# A nanobody at the methionine loop of a subtilisin inhibitor domain

A methionine stood out from a loop of the target, a subtilisin inhibitor domain-containing protein from Saccharopolyspora. With the valine and leucine that followed it, it formed a nonpolar ridge ending in an arginine, and a nanobody was modelled against this ridge. The structures and outcomes described here are all computed predictions, untested by experiment.

Target sequence: MAALLLTPAMANATATTSHLTLTIASKNRAEEPRTVQLRCEPTGGTHPKAAEACKTLLAAGGNFDQIGQSQTGAQCTMVLRPVIASAHGTWQGKPVHFDKEFGNSCQATSNLGTVFDF

Starting nanobody: DVQLVESGGGLVQPGGSLRLSCAASGRTISDYLMGWFRQAPGKAREFVVAISPVDGTFDAVSLEGRFTISRDNAKNTVYLQINSLRPEDTAVYYCASAEIRDEIDVQSASDWDYWGQGTLVTVSS

In silico complex, binder last:
Amino acid sequence: MAALLLTPAMANATATTSHLTLTIASKNRAEEPRTVQLRCEPTGGTHPKAAEACKTLLAAGGNFDQIGQSQTGAQCTMVLRPVIASAHGTWQGKPVHFDKEFGNSCQATSNLGTVFDF
Amino acid sequence: DVQLVESGGGLVQPGGSLRLSCAASGRTISDYLMGWFRQAPGKAREFVVAISPVDGTFDAVSLEGRFTISRDNAKNTVYLQINSLRPEDTAVYYCASAEIRDEIDVQSASDWDYWGQGTLVTVSS
């Protein structure tokens, strides 16, 4: 038995440093939203590219508006089909609330990188 | 009814820059897809750039980023900045708008609802 099972500082302070629920939803169509869980430090969750997504967020300091474009020549479809990219949860102990509309899902991925590539 | 009026065309030297304006009336441009097309002599009208209500842009790949769309909602005006002008950029440039709906193929002229009368840009050879 760990001495003092009630050392909540260990369990409360360091259990999860970053845990985000990420969603891509169609703005105008009744489609099921795509949702993943992303954990960082350590990497985890259901995100199919979690390690790369965590690297991107760490480089941006957890600020989705600072992710920058990783546009290395990828061309998005020339179709307006609006989506909303959302992130809610905690980044390094701080609350995160992010919502942004894009002209299509390709533009969301182009602007937000692998974080919204699911 | 919507009126779109282009201005700013003229004669320019190769390598130069030009800014076209599209003043809109009868609607608030911030609610619409706004864009530019061009039609060179003897060619079909072709898509250049577009901007959505949330400032997402669509750029024709063949133009390699030399064309930049922007808007000023306070003036109800859309702009086209053309850089590194080439003789093949000689064309009549058209402003267009489309009502937002579930899906718009921005390269298809038939998907656009309203058109200006055009402004001529001539790049000397």

Residues are numbered sequentially along each chain, without an antibody scheme. The binder's CDR3 ran alongside target M78, V79, L80 and R81, while CDR2 reached both the ridge and target E101, G103 and Q107. Each step introduced mutations into the template, meaning the best design up to that point.

## The ridge and its flanks

Step 1 combined L33F, S52D and V106W. Binder L33 had rested on target L80, which S52 only grazed, and V106 had lain against target M78, sharing a backbone hydrogen bond with it. The variant was predicted to bind far more weakly than the template. It could not be placed reliably on the target. Crowding by the larger rings or a charge beside L80 may have been responsible, but the mutations were not separated.

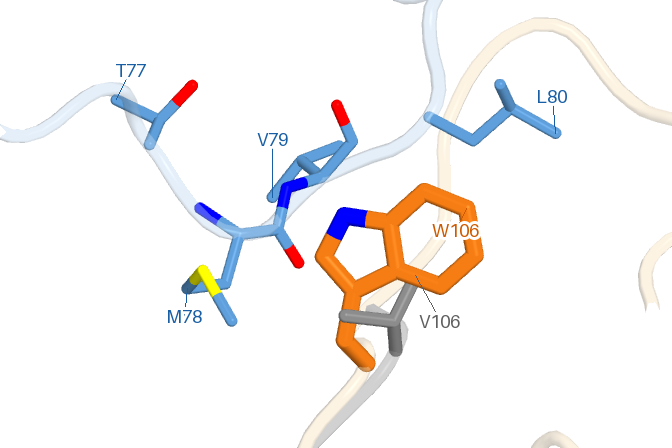
V106W laid onto the template's pose, with the old side chain gray, the new one orange and target T77, M78, V79 and L80 blue. Here and below, any dashes link polar atoms that lie close in one sampled model; the text goes by what most predictions agree on, which may be fewer bonds.

Step 2 made T57G in CDR2, where the threonine's backbone had hydrogen-bonded to target Q107. Carrying T57G, the binder was expected to attach less firmly. The backbone bond survived, but other contacts shifted: binder E103 lost target V79, D55 reached target K100, and D102 engaged target N28 and R81. Glycine may have loosened a loop that threonine helped to shape.

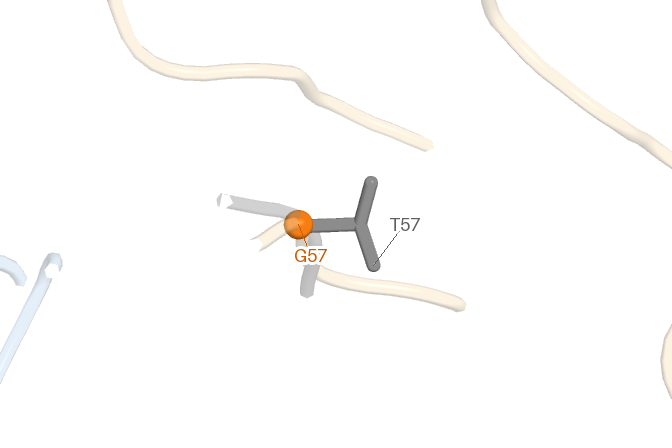
T57G, with no target residue close enough to be drawn.

Step 3 brought R101K, E103D and V106Y into CDR3. R101 had brushed target N28 and P82, E103 had touched V79 and formed a salt bridge with R81, and V106 had held M78. For this variant, the modelled interface bound far worse. No dependable arrangement emerged. The shorter aspartate might have reached R81 poorly, or tyrosine might have been too bulky beside M78.

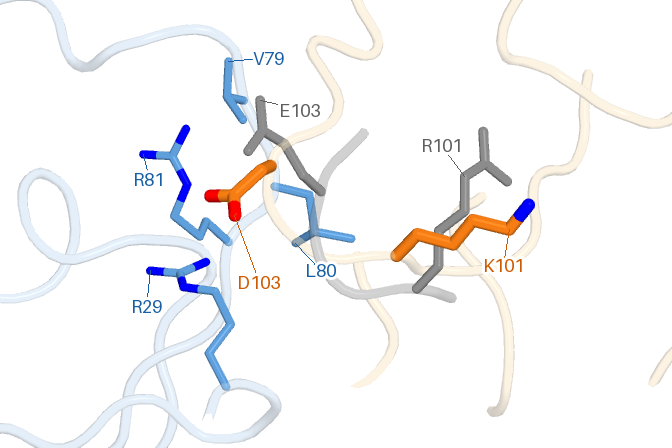
E103D and R101K laid onto the template's pose, near target R29, V79, L80 and R81.

## The surface between G103 and M78

Step 4 introduced G56S in CDR2, at a glycine that had made only glancing contact with target Q107. The variant showed better predicted binding and became the template. Serine formed a hydrogen bond to the backbone of target G103. This small polar side chain probably added an anchor without crowding its neighbours, and it may also have steadied the loop.

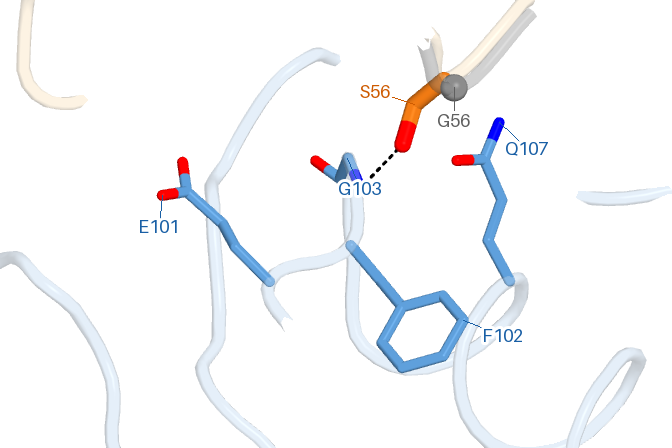
G56S beside target E101, F102, G103 and Q107.

Step 5 made V106P, replacing the valine that met target M78 through both packing and a backbone hydrogen bond. Computed recognition of the target was far poorer than in the template. The complex was too uncertain to yield contacts. Proline has no amide hydrogen and restricts the chain's shape, so it plausibly disrupted the backbone pairing between CDR3 and the ridge.

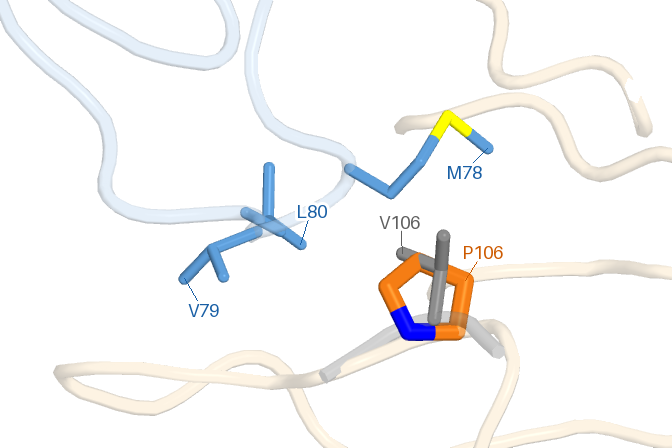
V106P with target M78, V79 and L80.

Step 6 made D59G, removing a CDR2 aspartate that had skimmed target M78. Binding was predicted to be about on par with the template, which was retained. Glycine stayed at the fringe of M78, and binder D102 gained contact with target R29. The aspartate side chain apparently contributed little.

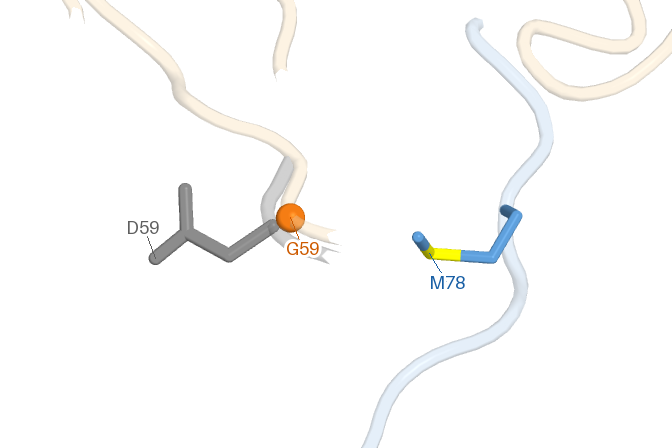
D59G near target M78.

Step 7 made F58H. This CDR2 phenylalanine had spanned target M78, V79, L80, G103 and Q107. Carrying histidine, the binder was expected to attach far less firmly. Its position on the target could not be established. Histidine is aromatic but smaller and more polar, and it was probably a poor substitute against a largely nonpolar surface.

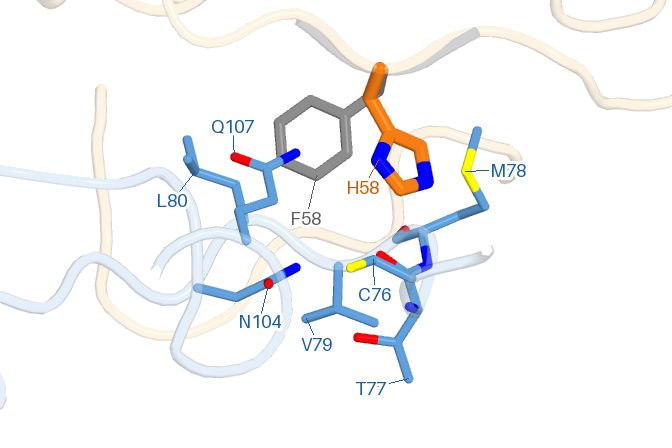
F58H laid onto the template's pose, among target C76 to L80, N104 and Q107.

Step 8 made Q107E in the binder's CDR3, where the glutamine had leaned on target M78. The modelled interface bound much as before, and the mutation was not kept. Glutamate preserved the contact. The two side chains are similar in shape, which suggested that their shared carbon stem mattered more here than the charge at the tip.

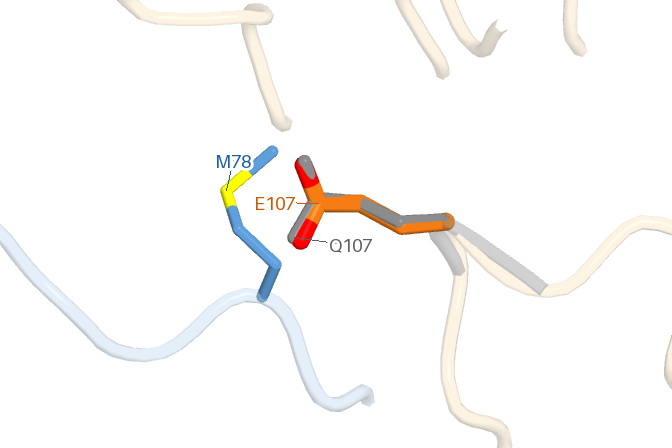
Binder mutation Q107E beside target M78.

## Around L80 and the N28 rim

Step 9 combined S52P, I100T and D102P. In the template, S52 and I100 had lightly touched target L80, while D102 lay against target N28. The variant showed far poorer predicted binding. There was no trustworthy complex to inspect. Prolines in both CDR2 and CDR3 could have distorted the loops, although the loss of the nonpolar isoleucine could also have contributed.

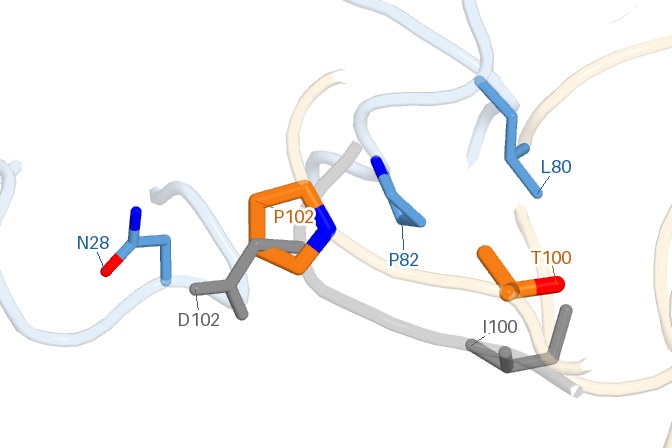
D102P and I100T laid onto the template's pose, near target N28, L80 and P82.

Step 10 joined L33M, S52L and D102R, altering the leucine that rested on target L80, the serine at its edge and the aspartate against target N28. Predicted recognition was poorer than in the template. M33 and L52 both pressed against L80, but R102 only skirted N28, L80 and R81, and the hydrogen bond from binder S56 moved from the backbone of target G103 to that of E101. Arginine may have been unwelcome near target R29 and R81, or leucine may have displaced CDR2.

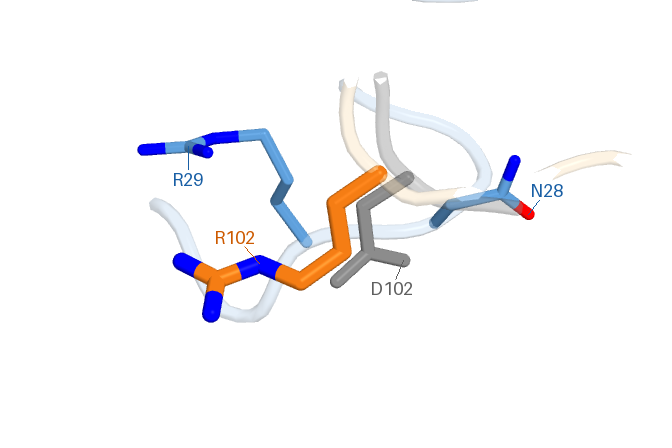
D102R with target N28 and R29.

Step 11 made F58Y, adding a hydroxyl to the ring that linked the ridge with target G103 and Q107. The variant was predicted to bind more weakly than the template. Tyrosine kept the contacts with the ridge and Q107 and hydrogen-bonded to the backbone of G103, while binder I100 settled against L80. These contacts did not explain the loss. Possibly the new bond failed to repay the cost of stripping water from the hydroxyl.

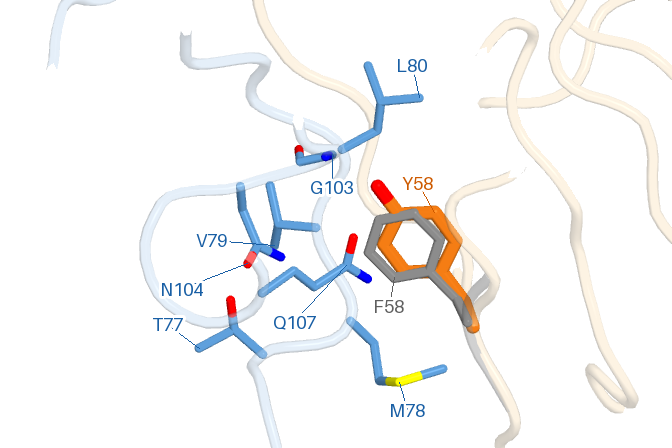
F58Y among target T77 to L80, G103, N104 and Q107.

## Along the loop from M78 to R81

Step 12 made D105N, neutralizing a CDR3 residue in marginal contact with target M78. Carrying D105N, the binder was expected to attach with about equal firmness, and the template stayed unchanged. Asparagine only brushed M78 and V79. Although it lay between two residues paired with the target's backbone, this position seemed to have little need of its charge.

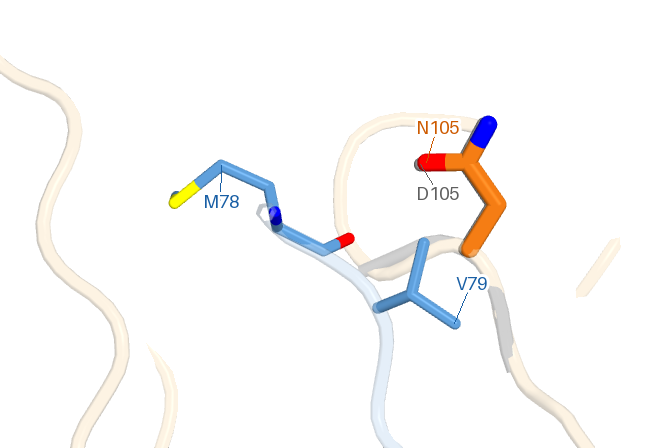
D105N near target M78 and V79.

Step 13 combined V54K, V106K and Q107L. Binder V54 had touched target E101, and binder V106 and Q107 had both lain against M78. The modelled interface bound far worse. Without a reliable placement, there was no evidence that K54 paired with E101. A long, charged lysine at 106, against the nonpolar ridge, was a plausible cause, though it was not tested alone.

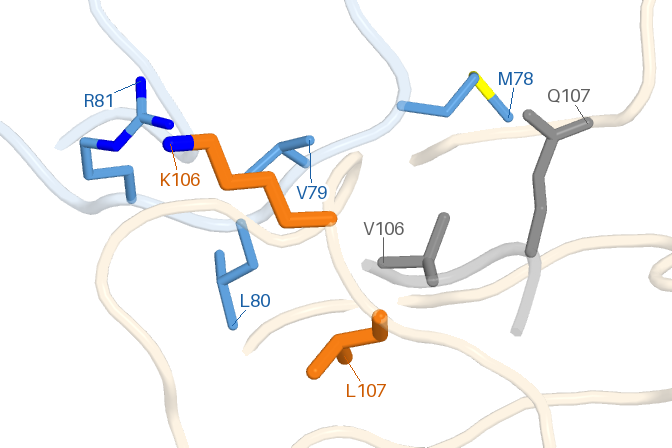
V106K and Q107L laid onto the template's pose, beside target M78, V79, L80 and R81.

Step 14 made D59E, lengthening the acidic side chain at the fringe of target M78. The variant showed essentially unchanged predicted binding and was set aside. Glutamate scarcely reached M78, and binder D102 again gained target R29. Together with the glycine result, this suggested that side-chain length mattered little at position 59.

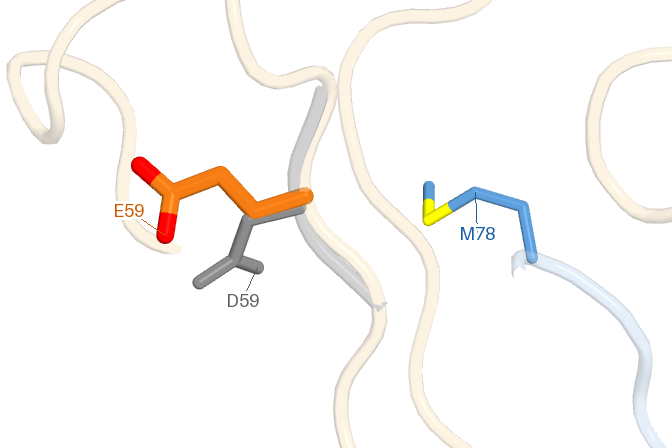
D59E near target M78.

Step 15 combined L33A, E103K and I104Y. L33 and I104 had both contacted target L80, with I104 also bonded to it backbone to backbone, while E103 had touched V79 and paired with R81. Computed recognition was far poorer than in the template. No bound arrangement was credible. The charge reversal probably opposed R81, and the other mutations may have spoiled the fit around L80, but their shares remained unknown.

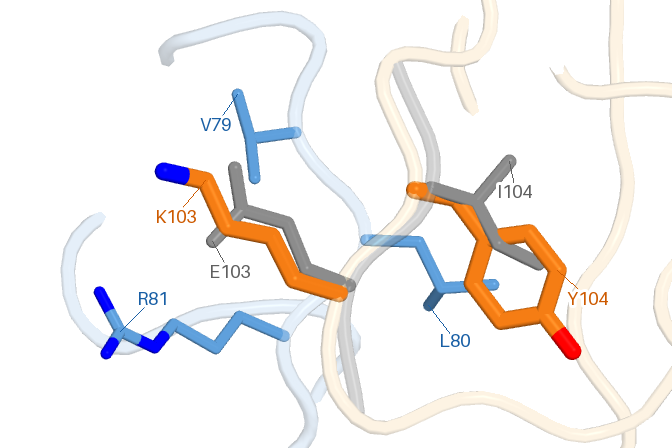
I104Y and E103K with target V79, L80 and R81.

Step 16 made V106I, adding one carbon to the valine that lay against target M78. The variant was predicted to bind more weakly than the template. Isoleucine kept the backbone bond and the M78 contact and extended to V79 and L80, but binder F58 lost V79. Even this modest enlargement seemed to disturb the neighbouring fit, consistent with a tight space at 106.

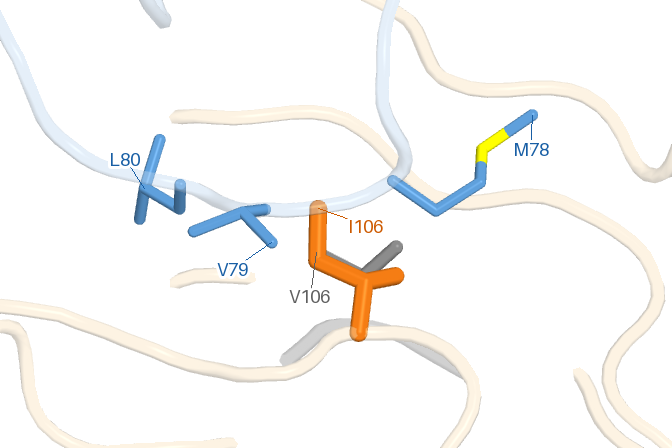
V106I against target M78, V79 and L80.

## The edges and centre of the site

Step 17 combined V54A, D59M and D102E. V54 had contacted target E101, D59 had grazed M78, and D102 had rested on N28. Carrying these mutations, the binder was expected to attach more firmly, and it became the template. A54 still met E101, M59 remained peripheral to M78, and E102 lay against R29. The longer acid may have suited that arginine, although no salt bridge was seen, and no single mutation could be credited.

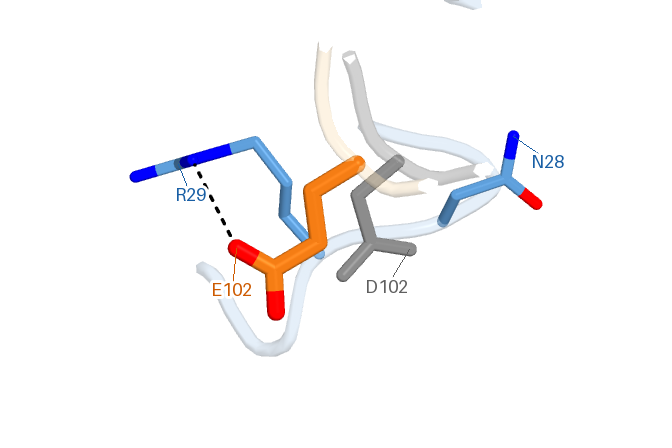
D102E with target N28 and R29.

Step 18 made F58M in this template, replacing the ring that touched target M78, V79, L80, G103 and Q107. The modelled interface bound far worse. Methionine reached all the same residues, so the contacts alone gave no explanation. A flexible chain probably could not reproduce the broad, rigid face of phenylalanine. Taken with the histidine and tyrosine results, this pointed to a preference for a wholly nonpolar ring.

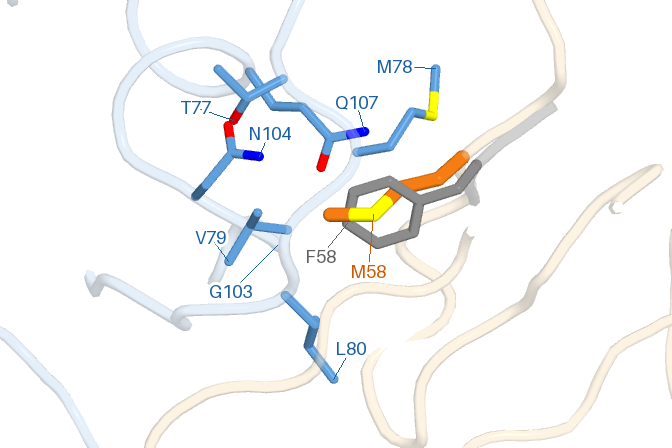
F58M among target T77 to L80, G103, N104 and Q107.

## The whole interface

The best design came from step 17 and carried V54A, G56S, D59M and D102E. Its predicted binding was far better than that of the starting nanobody, although its interface was modelled with only moderate confidence.

Final nanobody: DVQLVESGGGLVQPGGSLRLSCAASGRTISDYLMGWFRQAPGKAREFVVAISPADSTFMAVSLEGRFTISRDNAKNTVYLQINSLRPEDTAVYYCASAEIREEIDVQSASDWDYWGQGTLVTVSS

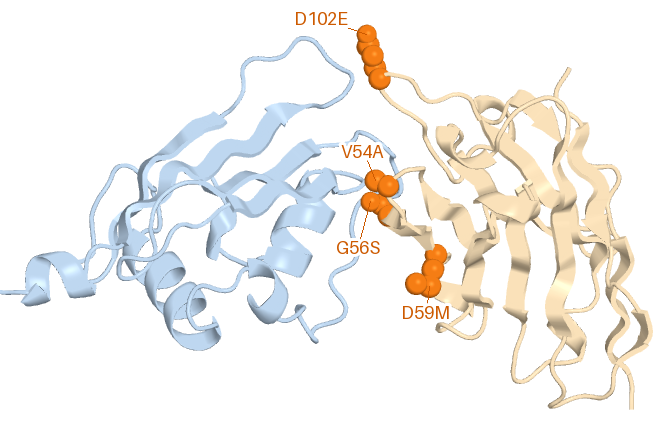
The final complex, with the target pale blue, the binder pale orange and the side chains that differ from the start shown as orange spheres.

The predictions favored a binder that paired its backbone with the target's ridge and surrounded it with closely fitting side chains. Binder I104 and V106 hydrogen-bonded to the backbones of target L80 and M78, with binder L33 covering L80 and binder F47 and Q107 flanking M78. Single mutations supported phenylalanine at 58, valine at 106, threonine at 57 and a serine at 56 that reached target G103. Binder E103 supplied the salt bridge to R81, though it, L33 and I104 were changed only in combinations.

At the edges, the predictions favored alanine at 54, methionine at 59 and glutamate at 102 as a set, and they tolerated the charge changes tried at binder positions 59, 105 and 107. They disfavored polar or flexible replacements for F58, glycine at 57, and proline or extra bulk at 106. Less certainly, they also disfavored prolines at 52 and 102 and positive charges at 102 or 103, near the target's arginines. Added contacts did not by themselves improve predicted binding, and the favored designs left the fit around the ridge intact.